# Fitting a nanobody to a helical patch on a dehydratase

A phenylalanine sits on a helix of 3-hydroxybutyryl-CoA dehydratase from Thermoactinomycetaceae, with leucines, a valine and a lysine nearby. This patch is the target for a 116-residue nanobody, which we follow as a script mutates it. All structures and outcomes here come from computer prediction, with no laboratory measurement behind them.

The target, possibly one domain of the enzyme: MVFGKVNPTGKYWEMCEVGDRVRETRTVTVKDLFSYLGVTDDQNPLYLEENYAIQAGFEQAVVPAGLFVGWLTSLASMHLPGPGSMIKELRLSFPQALKLGEKVNLSLELTHKCEREKTVTLKASVTSLGKSIVEGEIDVFPPRPLRSLLDNAFENF

The starting nanobody: QVQLQESGGGLVQAGGSLRLSCAASGNVNIISYFGWYRQAPGKEREFVAGILRTVTEYADSVKGRFTISRDNAKNTVYLQMNSLKPEDTAVYYCAAEVPGDPNEYWGQGTQVTVSS

The two are predicted to dock like this:
């Protein structure tokens, strides 16, 4: 078969299981910082000026918290529950700053399913060398089954 | 549009130093990203060093020996190469990326040859 199924949707709520988990390792680069700057226009001197960061009491320029948020939500929307997922709420803390060039481990683990809302709760973490960089939870609406032939057959007005 | 011109390459003995320059013209600004890359014969192009404002990064193979810097008044990026080794022999390329511009810009390259 040359082409099987088109990009599958993520796990529907009924298919999500407590204990489902995804992990990813990344090295944080200046190129990643450039991409963040390009999207956000965030020119905070803590991120962009080595001398400023050192005078502020950091070892080096600080990695923006927003990069980690984006990577964690990407794990949710691409892997667990996956495509079609919608972020409902983020409850994150940032215990320690991270410097550029370090390797991080990102992790999501499904810890709770809410039947009333049809949401799941993911325990989120980013760690580097055993230190917690980001910790907290993400609530997500998993994808819903696409509407059937009935919706597609209706007039588009 | 961005144009990049490298200079400063040449022949040097092992242990020596060279300073490469990359003059940029066109729509570059203070938040543009600049990088140095190199390609030895028969090998793929590899990252050497990058800079955004004053924040820098280096390939492990050159860390501690090479220093990237920029002069915003001259729109010029430099690569100071110290303690050169024969393994550093390559064509060195300057590259730039500008926020909001999807293109990558490259210079024509400058040859660095380190003799033992």

Numbering runs sequentially along each chain, without an antibody scheme. The phenylalanine is the target's Phe34, and the nanobody meets the site with its three binding loops, CDR1, CDR2 and CDR3. Every mutation is in the nanobody, and each design is built from and compared with the best so far, called the working design.

## Tyr33→His and Val98→Leu

Tyr33 in CDR1 rests against the target's Val30, Lys31 and Phe34, while Val98 in CDR3 only grazes Phe34. Bearing histidine and leucine at these positions, the binder is predicted to bind far less strongly.

No reliable pose emerges, and both mutations are dropped. The smaller, more polar histidine may cover the helix poorly, though the two changes can't be separated.

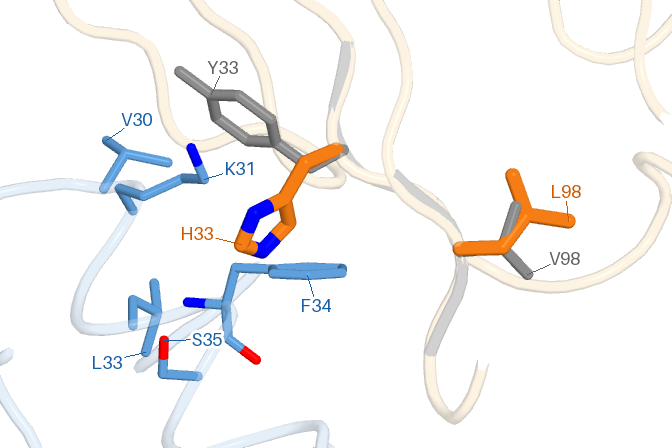
Tyr33→His and Val98→Leu overlaid on the earlier pose near target Val30, Lys31 and Phe34, with old side chains gray, new ones orange and target residues blue. These views use one predicted model apiece and draw its polar contacts as dashes; the text follows the consensus of the predictions, so the two can differ.

## Leu52→Asp and Pro99→Leu

Leu52 in CDR2 nestles among the target's Leu33, Phe34, Leu37 and Leu48, and Pro99 in CDR3 lies against Phe34. The computed effect of this pair on binding is strongly unfavorable.

The nanobody finds no convincing placement, so the starting design stays. Aspartate is the likelier cause, since burying a charge among oily side chains costs it water and offers nothing in return.

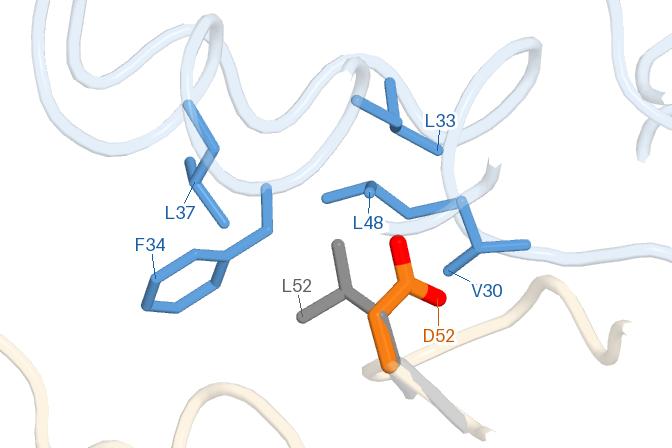
Leu52→Asp overlaid on the earlier pose, among target Leu33, Phe34, Leu37 and Leu48.

## Ile31→Asn and Arg53→Lys

Ile31 in CDR1 touches the target's Leu37 and Gln43. Arg53 in CDR2 lies along the target's Leu48 and Glu49, forming a salt bridge with the latter. The prediction: a better binder, which becomes the working design.

Asn31 keeps only the Leu37 contact. Lys53 stays against Leu48 but trades the salt bridge for a hydrogen bond to the target's Gln43, and the binder's Val55 picks up the target's Ala61. CDR2 may be settling more comfortably, but neither mutation can claim the gain alone.

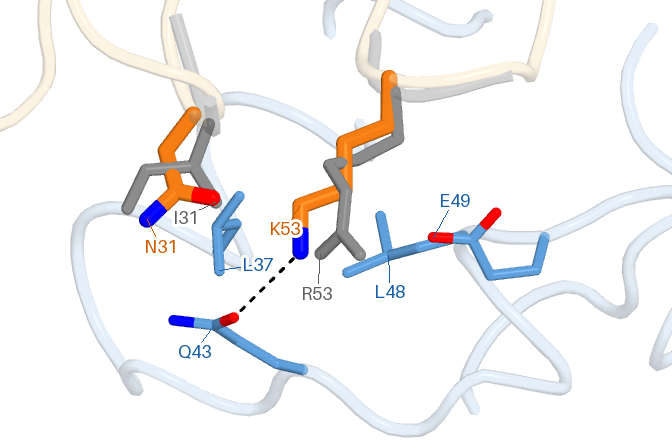
Ile31→Asn and Arg53→Lys beside target Leu37, Gln43, Leu48 and Glu49.

## Glu57→Asp

Glu57 in CDR2 touches the target's Thr29 and Val30 and hydrogen-bonds to the Val30 backbone. With aspartate here, the modelled complex is likely tighter, and the mutation carries forward.

Asp57 gives up Thr29 but keeps both the packing and the hydrogen bond at Val30. One carbon shorter, it may make the same bond while sacrificing less flexibility.

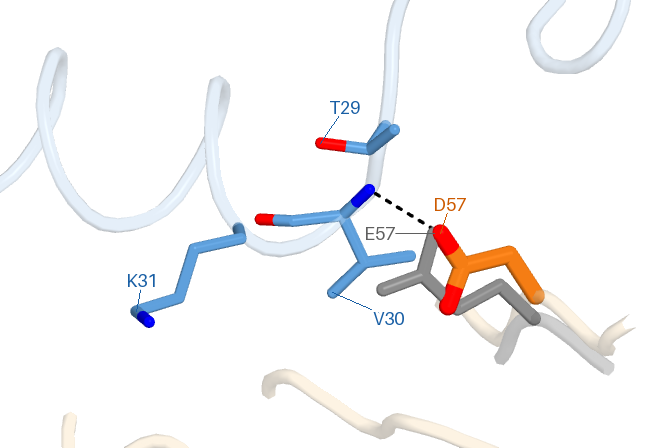
Glu57→Asp near target Thr29, Val30 and Lys31.

## Ser32→Leu

Ser32 in CDR1 just brushes the target's Phe34. The predicted binding call for leucine is a loss, so serine stays.

Leu32 makes no lasting contact with the target. Being near an aromatic ring doesn't ensure that a larger side chain will reach it, and the added bulk may disturb the loop instead.

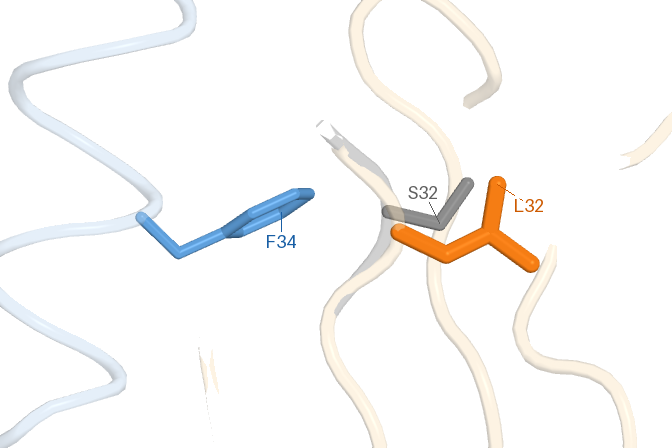
Ser32→Leu beside target Phe34.

## Asn31→Leu and Pro99→Leu

Asn31 in CDR1 contacts the target's Leu37, and Pro99 in CDR3 contacts its Phe34. Bearing both leucines, the binder is expected to bind more strongly, and it becomes the working design.

Leu31 reaches the target's Leu37 and Gln43, while Leu99 spans Phe34 and Leu37. The binder's Lys53 switches from Gln43 to a salt bridge with Glu49. Fuller coverage of the hydrophobic helix face plausibly explains the pair's gain. Leu99's presence here also strengthens the case against Asp52, its earlier companion.

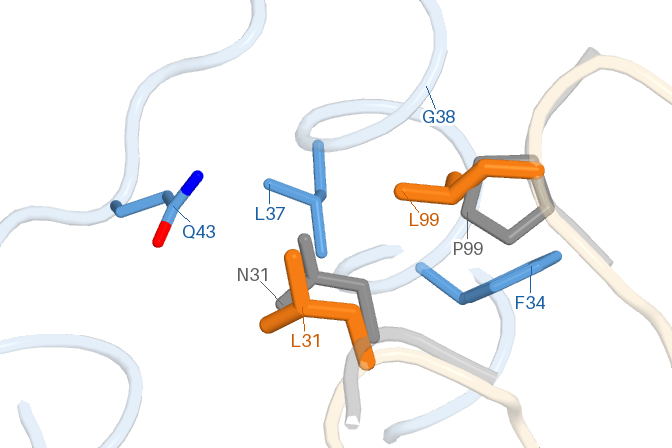
Asn31→Leu and Pro99→Leu near target Phe34, Leu37 and Gln43.

## Leu52→Ile

Leu52 in CDR2 sits among the target's Leu33, Phe34, Leu37 and Leu48. Swapping it for its isomer has an unfavorable predicted effect on binding, and leucine remains.

Ile52 keeps Leu33 and Phe34 and gains the target's Val30, but loses Leu37 and Leu48. Isoleucine branches closer to the backbone, which probably puts its bulk on the other side of this hollow. Shape seems to matter here as well as hydrophobicity.

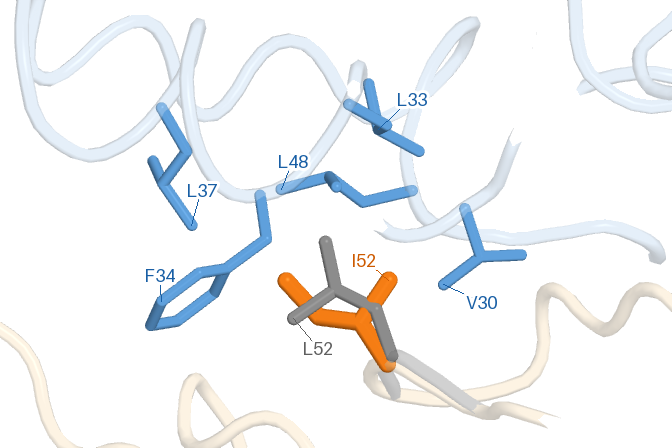
Leu52→Ile among target Val30, Leu33, Phe34, Leu37 and Leu48.

## Ile30→Arg and Lys53→Arg

Ile30 in CDR1 has no regular partner on the target. Lys53 in CDR2 leans on the target's Leu48 and pairs with its Glu49. The prediction for two arginines: essentially no change in binding, so neither is adopted.

Arg30 finds no partner either. Arg53 keeps Leu48 and the salt bridge and also lies against Glu49, while the binder's Val55 gains the target's Ala61. These extra contacts bring no evident benefit.

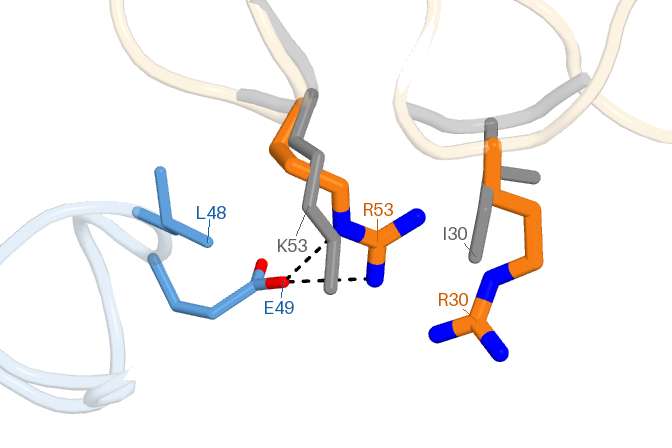
Ile30→Arg and Lys53→Arg, with target Leu48 and Glu49.

## Ile30→Arg

Here Ile30, which makes no consistent target contact, is replaced on its own. The modelled complex is likely no different in strength, and the working design stands.

Arg30 again stays clear of the target, which probably explains why so drastic a change is tolerated. Together with the previous design, this suggests that lysine and arginine are roughly interchangeable at the binder's position 53.

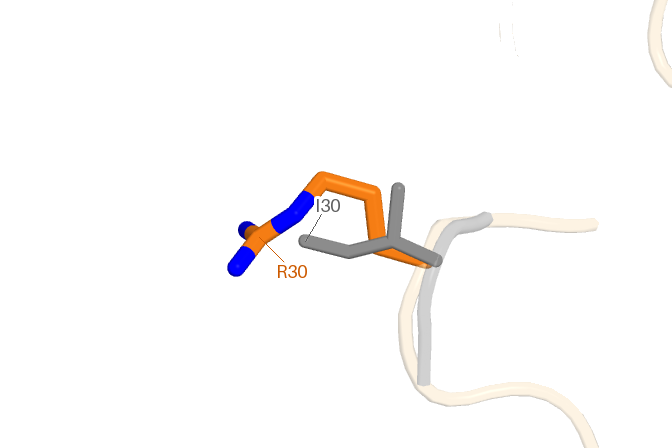
Ile30→Arg, with no target residue close enough to draw.

## Lys53→Arg and Pro102→Thr

Lys53 in CDR2 engages the target's Leu48 and Glu49, whereas Pro102 in CDR3 has no steady hold on the target. The computed binding call for the pair is a loss, and it is set aside.

Arg53 preserves lysine's contacts, the binder's Thr54 adds a hydrogen bond to Glu49, and Thr102 stays off the interface. The contacts don't explain the decline. Since Arg53 was tolerated before, the missing proline may matter, perhaps because it stiffens CDR3.

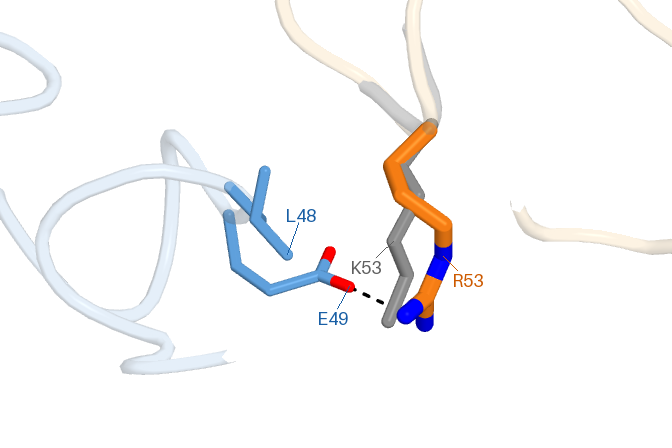
Lys53→Arg beside target Leu48 and Glu49.

## Glu97→Thr and Val98→Leu

In CDR3, Glu97 lies against the target's Lys31 and Phe34 and forms a salt bridge with Lys31. Val98 skims Phe34. Bearing threonine and leucine, the binder is predicted to bind less strongly, so neither is kept.

Thr97 retains only Phe34, and Leu98 still hardly reaches it. The binder's Glu104 takes over the salt bridge to Lys31, but that may not replace a glutamate that supplied both charge and packing. Leu98 could also contribute to the loss.

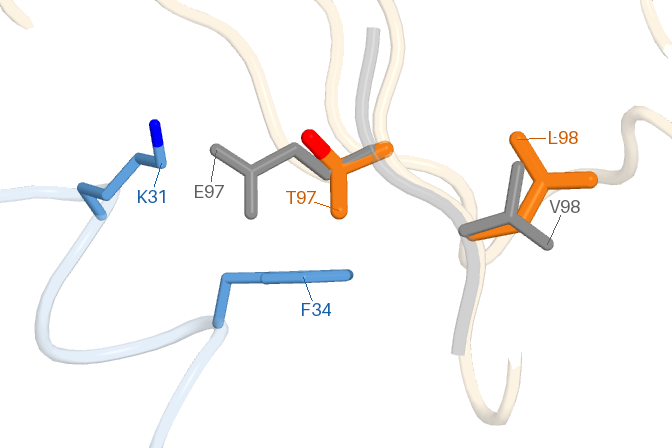
Glu97→Thr and Val98→Leu near target Lys31 and Phe34.

## Ile51→Leu and Lys53→Ile

In CDR2, Ile51 lightly touches the target's Val30, and Lys53 bridges to its Glu49 while resting on Leu48. The predicted effect of this pair is strongly unfavorable, leaving the working design in place.

There is no dependable pose to inspect. Isoleucine cannot pair with Glu49 as lysine and arginine can, which is one plausible cause, though Leu51 might also reshape the loop.

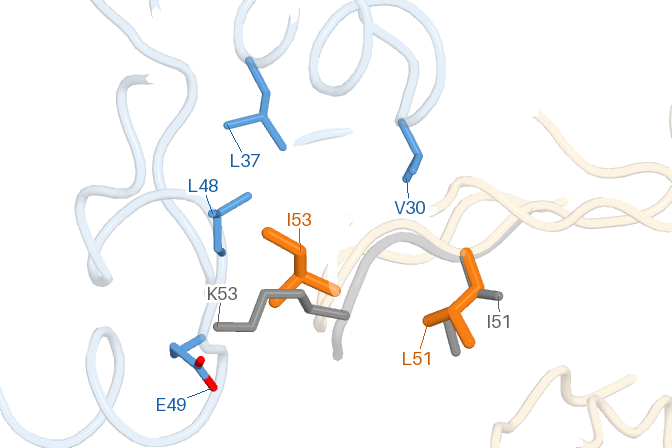
Ile51→Leu and Lys53→Ile overlaid on the earlier pose near target Val30, Leu48 and Glu49.

## Leu52→Gly and Glu97→Phe

Leu52 in CDR2 fills the space between the target's Leu33, Phe34, Leu37 and Leu48, and Glu97 in CDR3 meets its Lys31 and Phe34. The prediction: a much worse binder, which goes no further.

The model cannot place it with confidence. Glycine would leave the hydrophobic hollow empty, and phenylalanine would put a bulky, uncharged ring where Lys31 had a partner. Either could be enough.

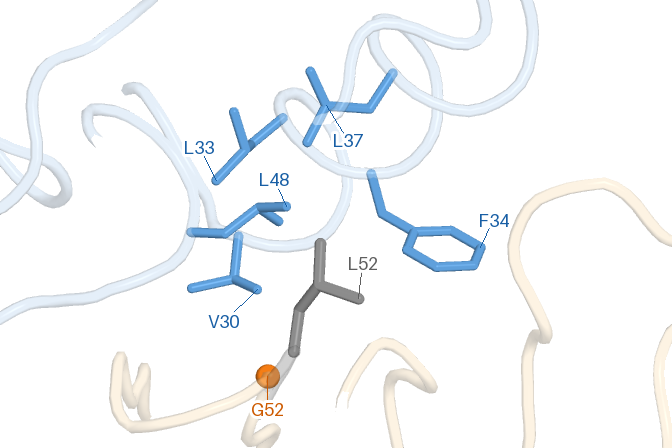
Leu52→Gly among target Leu33, Phe34, Leu37 and Leu48.

## Tyr33→Gln and Leu99→Val

Tyr33 in CDR1 covers the target's Val30, Lys31 and Phe34, and Leu99 in CDR3 covers its Phe34 and Leu37. With glutamine and valine, the modelled complex is likely far looser, and both are discarded.

No trustworthy pose appears. Both mutations shrink side chains around Phe34, but proline also supported a pose at position 99, so the lost tyrosine ring is the stronger suspect.

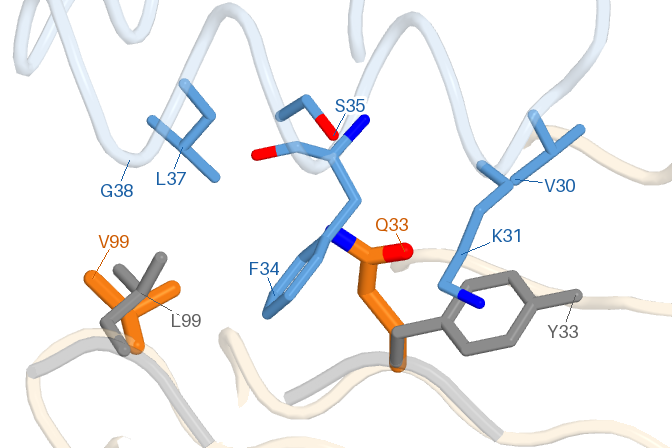
Tyr33→Gln and Leu99→Val overlaid on the earlier pose near target Val30, Lys31, Phe34 and Leu37.

## Lys53→Arg and Val98→Pro

Lys53 in CDR2 contacts the target's Leu48 and Glu49, while Val98 in CDR3 sits at the fringe of its Phe34. The predicted binding call is a loss, and the working design is unchanged.

Arg53 keeps Leu48 and the salt bridge, the binder's Thr54 gains a hydrogen bond to Glu49, and Pro98 remains marginal. Nothing in those contacts accounts for the result. Proline may force an awkward bend on CDR3.

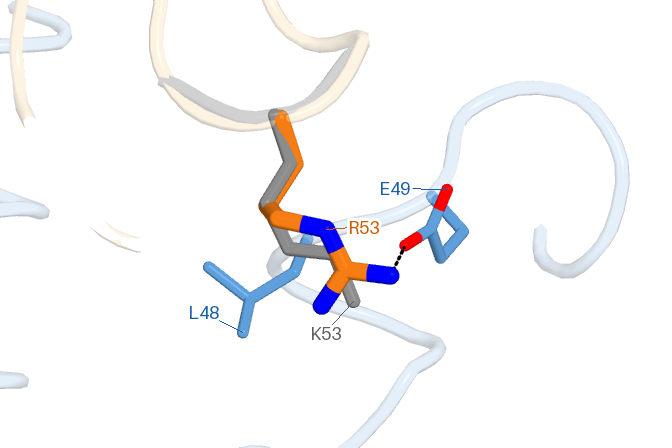
Lys53→Arg next to target Leu48 and Glu49.

## Tyr33→Arg and Ile51→Asp

Tyr33 in CDR1 lies across the target's Val30, Lys31 and Phe34, and Ile51 in CDR2 grazes its Val30. The computed effect of charging both positions is strongly unfavorable, so neither mutation stays.

The complex has no well-defined pose. Arg33 would bring a positive charge close to the target's Lys31, and Asp51 may destabilize a position that usually faces the nanobody's core. Every Tyr33 replacement has fared badly, though always alongside another mutation.

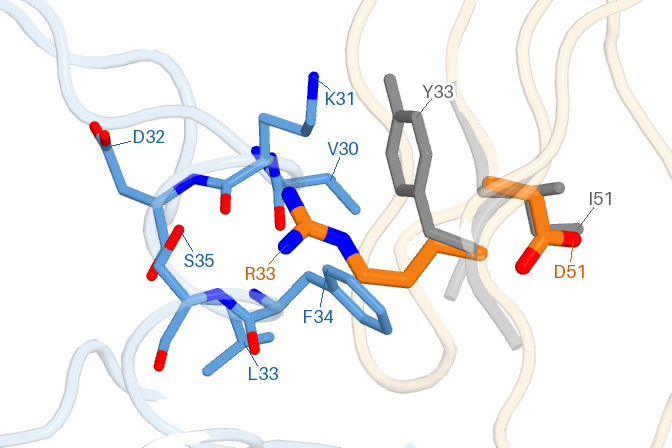
Tyr33→Arg and Ile51→Asp overlaid on the earlier pose near target Val30, Lys31 and Phe34.

## Leu31→Val

Leu31 in CDR1 rests on the target's Leu37 and Gln43. Bearing valine instead, the binder is predicted to bind far less strongly, and leucine is retained.

Without a credible pose, the reason is uncertain. Isoleucine, asparagine and leucine all reached Leu37 from here, and all are longer than valine, so reach may count for more than hydrophobicity. Even so, the effect is surprisingly large.

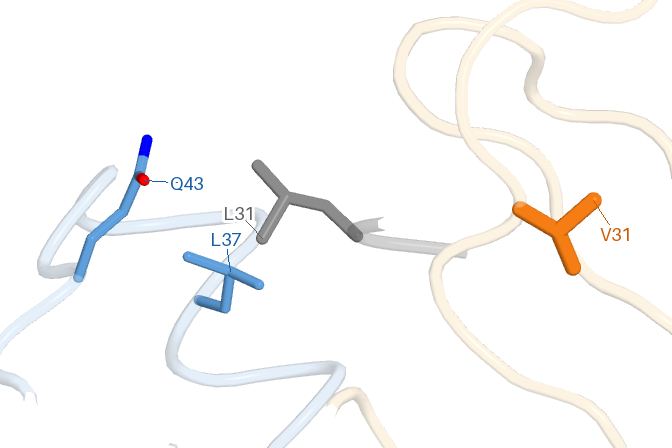
Leu31→Val overlaid on the earlier pose near target Leu37 and Gln43.

## The resulting nanobody

The best design overall carries Ile31→Leu, Arg53→Lys, Glu57→Asp and Pro99→Leu: QVQLQESGGGLVQAGGSLRLSCAASGNVNILSYFGWYRQAPGKEREFVAGILKTVTDYADSVKGRFTISRDNAKNTVYLQMNSLKPEDTAVYYCAAEVLGDPNEYWGQGTQVTVSS

It is predicted to bind much better than the starting nanobody, although the modelled interface is only moderately confident.

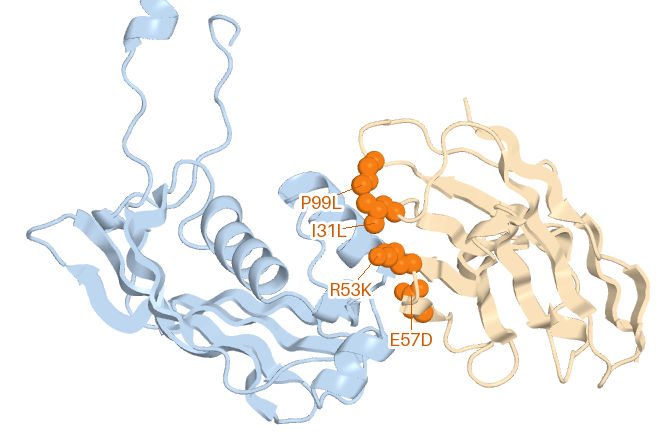
The whole final complex, with the target pale blue, the binder pale orange and side chains that differ from the start as orange spheres.

## What this target wants

The predictions favor close hydrophobic coverage of the target's Phe34 and Leu37. On the binder, that means leucine at 52, reaching across to the target's Leu48, and tyrosine at 33, covering its Val30, Lys31 and Phe34. Leucines at 31 and 99 complete the patch, with their benefit seen as a pair.

Around that center, the predictions favor matched polar partners: lysine or arginine at 53 for the target's Glu49, glutamate at 97 for its Lys31, and a short aspartate at 57 for the backbone of its Val30. The binder's Thr54 hydrogen-bonds to the backbone of the target's Leu48 and Glu50, and its Val55 rests on Leu48, Glu50 and Leu100, though neither was varied. Position 30 tolerates arginine with no predicted gain.

The clearest things to avoid on the binder are valine at 31, leucine at 32 and isoleucine at 52. Paired mutations also argue, less directly, against charging or emptying position 52, replacing Tyr33, removing the charges at 53 and 97, or disturbing Ile51, Val98 and Pro102, which may shape the loops despite having little contact with the target.